Student: The target is protein GrpE from Candidatus Uhrbacteria: MTDANDEVVSDGTVNDEGAGSAVNGGRPTLEEQNAEYLAGWKRALADYENLQKRNSEARDDDRRRVRINMAQELLPVVDNFDQAIKFAPTEVPDNLKSWFAGIQHIARQFEEVLKSLGVEPIKAVGEAFNPNIHESGGSKFDESKPEHEVIEELIKGWKLGEIVLRPSKVIVNEK

The starting binder is a nanobody: QVQLVESGGGLVQPGRSLRLSCAASGYDLSSIAVAWYRQAPGKQRELVASIFSTGLTFYADSVKGRFTISRDNGKNTVYLQMNSLKPEDTAVYYCNVDANDYWGQGTQVTVSS

Structure prediction before any mutation:
């Protein structure tokens, strides 16, 4: 490629764009070359910006997948604490009350870790049964409550934003 | 909250085996933790074994290695396989999901020569 003055000093005529135009004896003018390079640069810039956008979206997806995977590894631990607490008697012996309260506090700390990942519990008891977020694990009849209301939660459900990580397993009122 | 029905008890000789069953209707047992308890005459009810919805199991030291708790989700049943039975295992056996809930009739296990 010749430099900016590779052509004989001319009358100052500057040709416009036109890739492959033979306006000046089969050779593009400086203006035609500039237009061609500008178009190529704009195309490359657009391609670069599109690639950066796709990379950013892929990174966001990866971060979300990591949070989901971490949360899913913690769910059995949270479930085990919830279920172990159900085996404790209503009247915990006085010499074990502080120990039992400590265990309950640790269980709540695991739920706070889930919250720090953006993972929140699905509302269950008192809600109308919704198969998108609840899964039936049985039914009872309770005359005092609406038909198809969730009356008991067997296993907590969890969500990250709109993504249901796991539906709540529930008992539904059937009249 | 959940009512469970125990079965499978009986009179057996020492060293023999029994399998107890714990069944529920209307509830999916795979979604809840189930425990076996036993109560000998004049003694407090004690935890024997438990199985969680996650598959995690626990055993009292007195039965570890001899008893196995398991779940058959297809039959909606929890089992307690009791091997190498001893006279000390004589008790009424109960299954339950919440120590503060209703206790059923239980099933009698008697180990005697």

Where do they meet?

Tutor: The nanobody's CDR2 lies against a helical stretch of the target bearing P76, N80, Q83, A84 and F87. CDR1 reaches that helix too, along with target strand residues E152, L154, I155, K169 and I171 and the loop from G137 to F141. Numbering is sequential along each chain, rather than by antibody convention. All structures here, and all verdicts on binding, are computed rather than measured. Each design is compared with the template, the best one so far.

Student: Binder G26, in CDR1, only grazes target G138 and S139. What does G26→L do?

Tutor: Predicted binding is unchanged, so the template stays. L26 forms a backbone-to-backbone hydrogen bond with target S139, which needs no particular side chain.

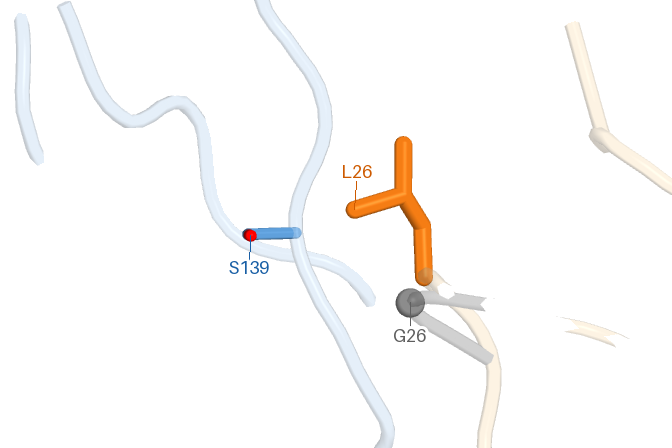
G26→L near target S139, with the old side chain gray, the new one orange and target residues blue. These views use one predicted model apiece and draw its polar contacts as dashes; the text goes by what most predictions agree on, which may be fewer bonds.

Student: In CDR2, S53 hydrogen-bonds to target Q83 through both backbone and side chain. What about S53→D?

Tutor: It ranks worse. The Q83 bonds survive, and binder Y37 gains one to the target's F87 backbone, but D53 sits close to target D79. The two negative charges probably repel.

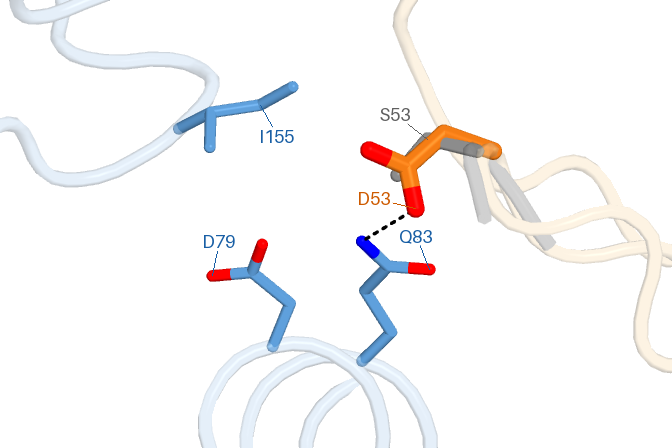
S53→D with target D79, Q83 and I155.

Student: I32 in CDR1 rests against target L154. How does I32→F fare?

Tutor: The modelled interface deteriorates. F32 still meets L154, and binder D98 even gains a salt bridge to target K86, so the contacts don't explain the loss.

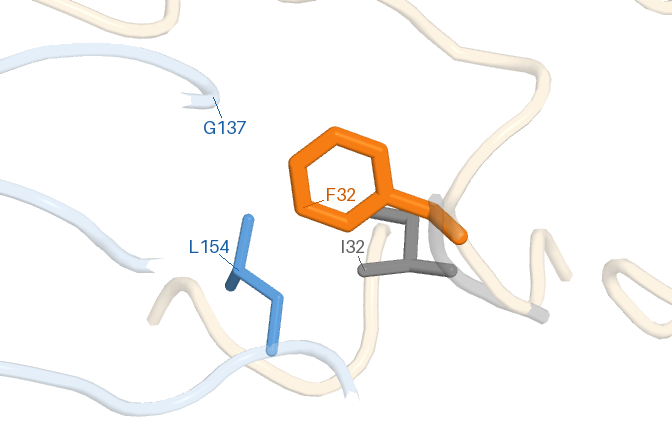
I32→F with target G137 and L154.

Student: In CDR2, F52 covers target N80, Q83, A84 and F87, while L56 leans on N80. What happens with F52→L + L56→G?

Tutor: That design ranks far worse. L52 reaches only N80 and Q83, G56 has no lasting contact, and binder T54 stops packing against N80. Lost coverage of the helix is the likely cause, though the blame can't be divided between the replacements.

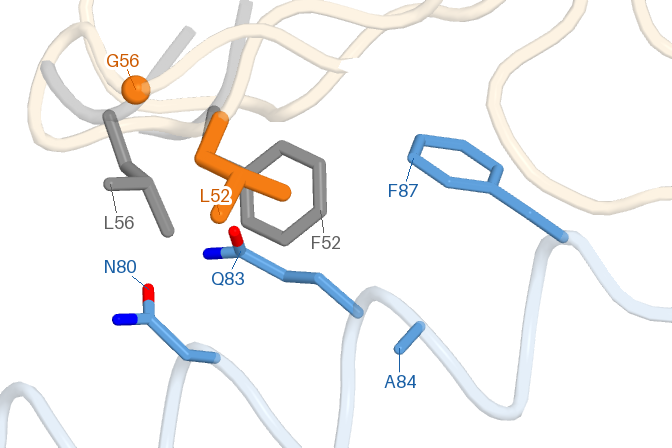
F52→L + L56→G with target N80, Q83, A84 and F87.

Student: S31 in CDR1 nestles against target L154, I155 and K169, hydrogen-bonding to the lysine, and S50 in CDR2 brushes F87. And S31→Y + S50→D?

Tutor: The calculation strongly disfavors the pair and finds no reliable binding arrangement. Tyrosine may crowd the strands, or aspartate may bury a charge beside F87.

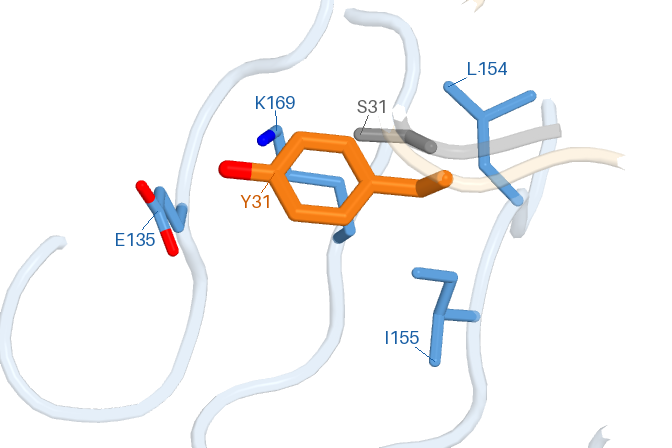
S31→Y, laid onto the template's pose, with target E135, L154, I155 and K169.

Student: What about F52→V alone, replacing the ring that spans target N80 to F87?

Tutor: Predicted binding is greatly reduced, and no trustworthy pose emerges. This isolates position 52. Valine, like leucine, is hydrophobic, but presumably neither covers the helix as the broad aromatic ring does.

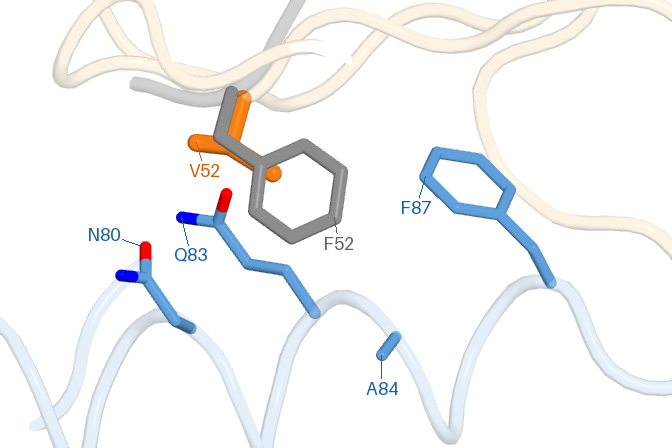
F52→V with target N80, Q83, A84 and F87.

Student: D98 in CDR3 makes only glancing contact with target K86. How about D98→W?

Tutor: It is predicted to weaken binding, although W98 lies against target Q83, K86, F87 and L154. More contact need not mean a better fit, and a polar group may suit this spot beside a lysine better.

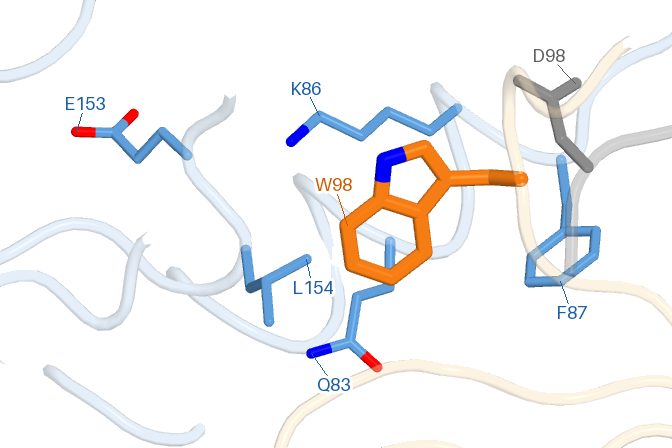
D98→W with target Q83, K86, F87, E153 and L154.

Student: A33 in CDR1 sits against target Q83 and F87, and A99 in CDR3 skims K86 and F87. What comes of A33→S + A99→W?

Tutor: The design ranks much worse, with no dependable pose. Tryptophan may be too bulky, or serine too polar beside F87; the pair doesn't tell us which.

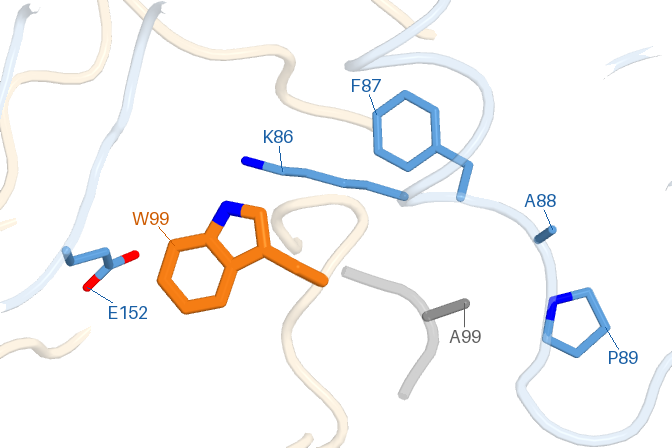
A99→W, laid onto the template's pose, with target K86, F87, A88, P89 and E152.

Student: Back at G26, on the edge of target G138 and S139, what does G26→A do?

Tutor: It ranks about level with the template, which stays. A26 only brushes target G137, G138 and S139. Together with leucine, it suggests the side chain here matters little.

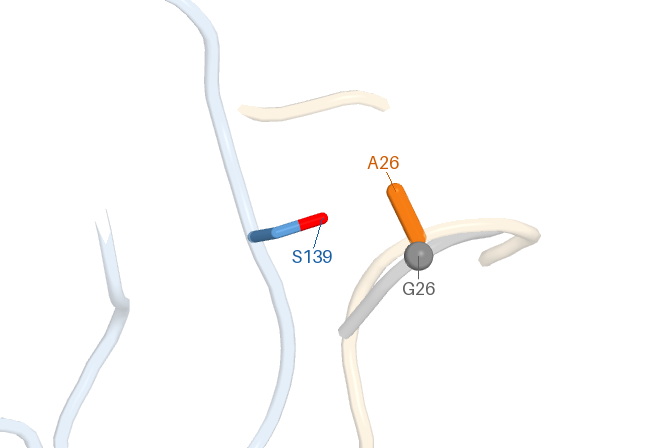
G26→A with target S139.

Student: And A99→G, removing the methyl group that skims target K86 and F87?

Tutor: The modelled interface improves, and this becomes the template. G99 itself still hardly meets the target. However, binder D98 now forms a salt bridge with K86 and contacts L154, and binder V2 meets target K140, while S31 loses its packing against K169. Glycine may let CDR3 settle closer.

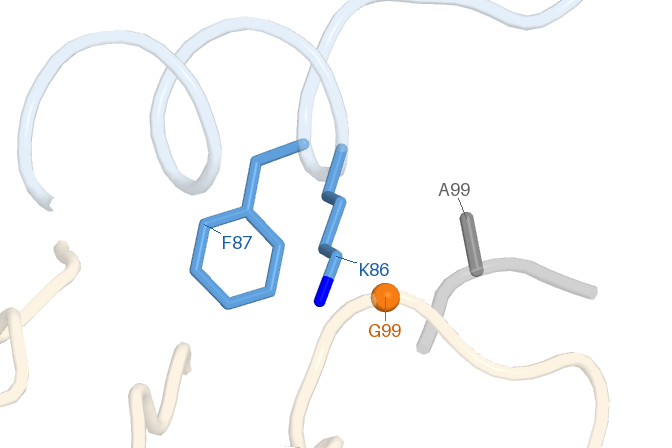
A99→G with target K86 and F87, the old binder laid onto the new pose.

Student: With A33 against target Q83 and F87, and G99 just brushing K86 and F87, what does A33→G + G99→M give?

Tutor: Predicted binding is about the same, so neither replacement is kept. The G33 backbone hydrogen-bonds to Q83, and M99 makes no stable contact. Binder S30 and Q44 gain hydrogen bonds to target K169 and E91, while D98 leaves L154 and binder I32 leaves I155. Gains and losses may cancel.

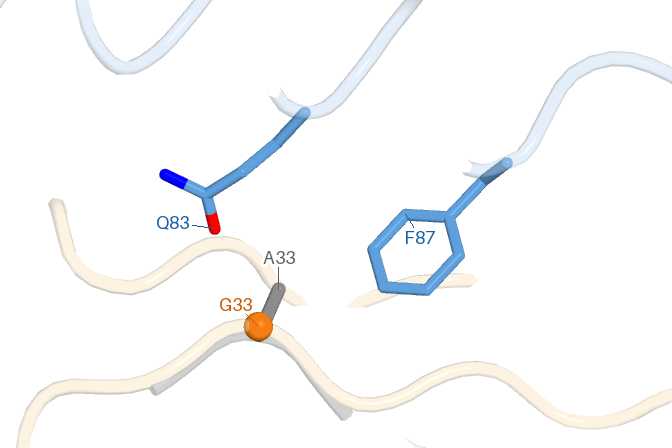
A33→G with target Q83 and F87.

Student: What if that glycine beside target K86 and F87 changes alone, as G99→R?

Tutor: The calculation disfavors it. R99 only grazes target K86 and A88, and binder D98 loses its salt bridge with K86. A long, positive side chain near that lysine may unsettle the loop.

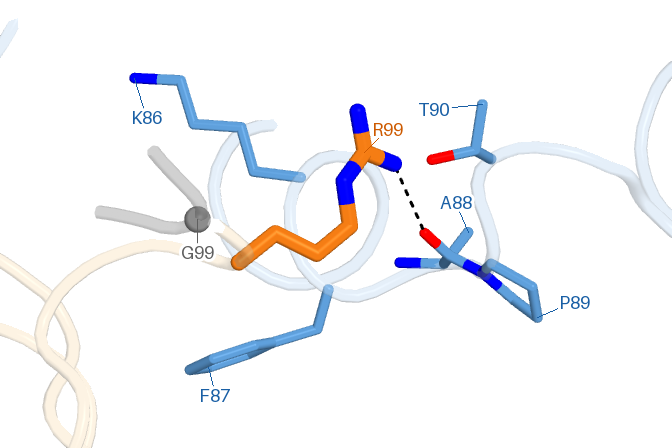
G99→R with target K86, F87, A88, P89 and T90.

Student: And G99→K, at the same lightly touching position?

Tutor: That also ranks worse. K99 does lie against target K86 and A88, but binder V2, I32 and S50 lose their contacts with target K140, I155 and F87, respectively. Since methionine was tolerated, albeit alongside A33→G, charge may matter more than length.

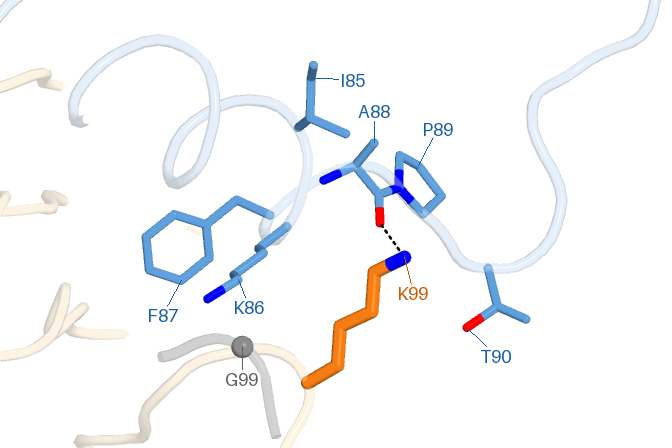
G99→K with target I85, K86, F87, A88, P89 and T90.

Student: F58 in CDR2 has no persistent target contact, while D98 now contacts target L154 and forms a salt bridge with K86. What about F58→N + D98→N?

Tutor: The pair is predicted to strengthen binding, and both enter the template. N98 keeps L154 and hydrogen-bonds to K86 and the target's E153 backbone, while binder Y27 regains a hydrogen bond to target E152. An amide can donate as well as accept hydrogen bonds, which may suit this spot. N58 stays off the target, but its share can't be separated.

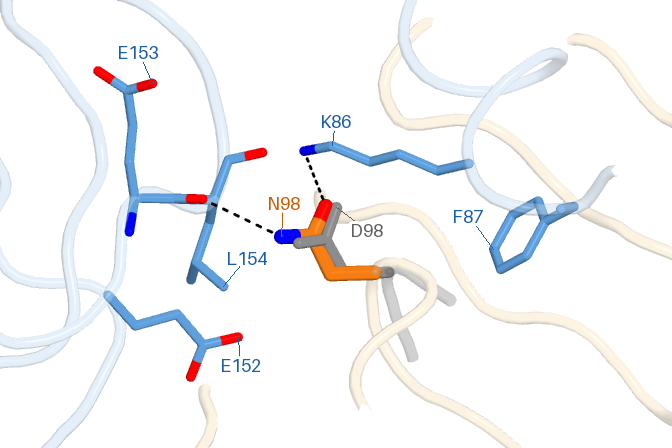
D98→N with target K86, F87, E152, E153 and L154.

Student: T54 in CDR2 rests on target P76 and N80 and hydrogen-bonds to N80. What does T54→V do?

Tutor: Predicted binding is reduced. V54 scarcely reaches either residue, and binder S31 loses its hydrogen bond to target K169. Valine has threonine's shape without its hydroxyl, so the N80 bond probably matters.

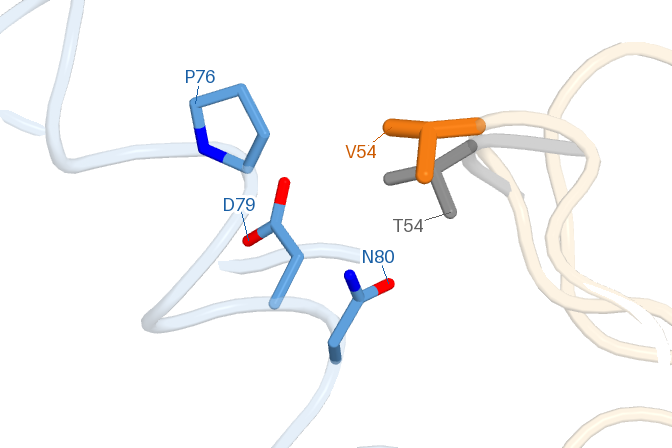
T54→V with target P76, D79 and N80.

Student: T57 in CDR2 makes no regular target contact, and Y102 in CDR3 lies against target K140 and hydrogen-bonds to it. How does T57→I + Y102→Q do?

Tutor: It is favored by the calculation and becomes the template. I57 remains away from the target, and Q102 only brushes K140. The contacts don't account for the gain, and neither replacement can be credited alone.

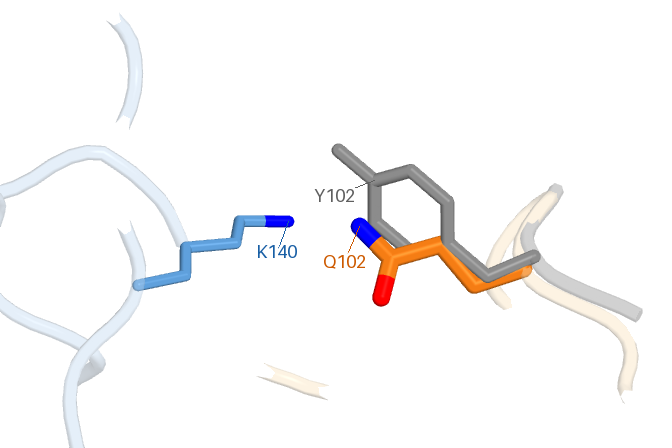
Y102→Q with target K140.

Student: What about A33→Y, where alanine sits against target Q83 and F87?

Tutor: The modelled interface deteriorates sharply, leaving no credible pose. There is probably no room for a ring between this part of CDR1 and the helix.

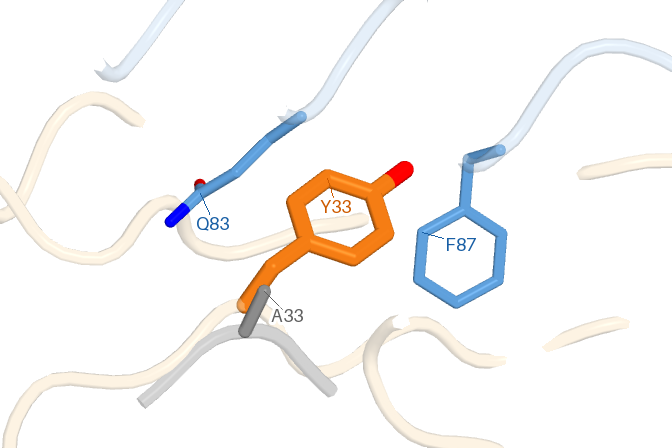
A33→Y with target Q83 and F87.

Student: Which design is best overall?

Tutor: The one carrying T57→I + F58→N + D98→N + A99→G + Y102→Q. It ranks far better than the start, and its interface is predicted with confidence. Its sequence is: QVQLVESGGGLVQPGRSLRLSCAASGYDLSSIAVAWYRQAPGKQRELVASIFSTGLINYADSVKGRFTISRDNGKNTVYLQMNSLKPEDTAVYYCNVNGNDQWGQGTQVTVSS

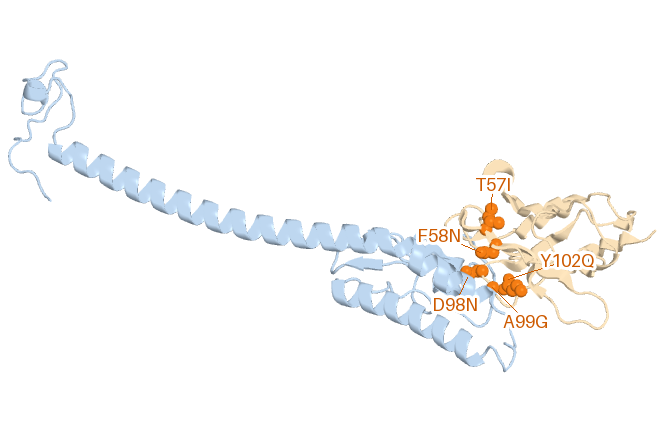
The final complex, with the target pale blue, the binder pale orange and side chains that differ from the start as orange spheres.

Student: So what does this target want from a binder?

Tutor: Along the target helix, the predictions favor aromatic F52 spread over N80, Q83, A84 and F87, a hydroxyl at binder 54 for N80, uncharged S53 bonding to Q83, and a very small residue at 33. On the target strands, they favor keeping I32 against L154, with S31 bonding to K169 and Y27 to E152, though S31 changes only in a pair and Y27 is untested. In CDR3, they favor glycine at 99 and, on evidence from a pair, asparagine at 98 linking target K86 and E153. Binder position 26 appears tolerant.

They disfavor shrinking binder 52, a negative charge at 53 beside target D79, a positive one at 99 beside target K86, and aromatic rings at 32, 33 or 98.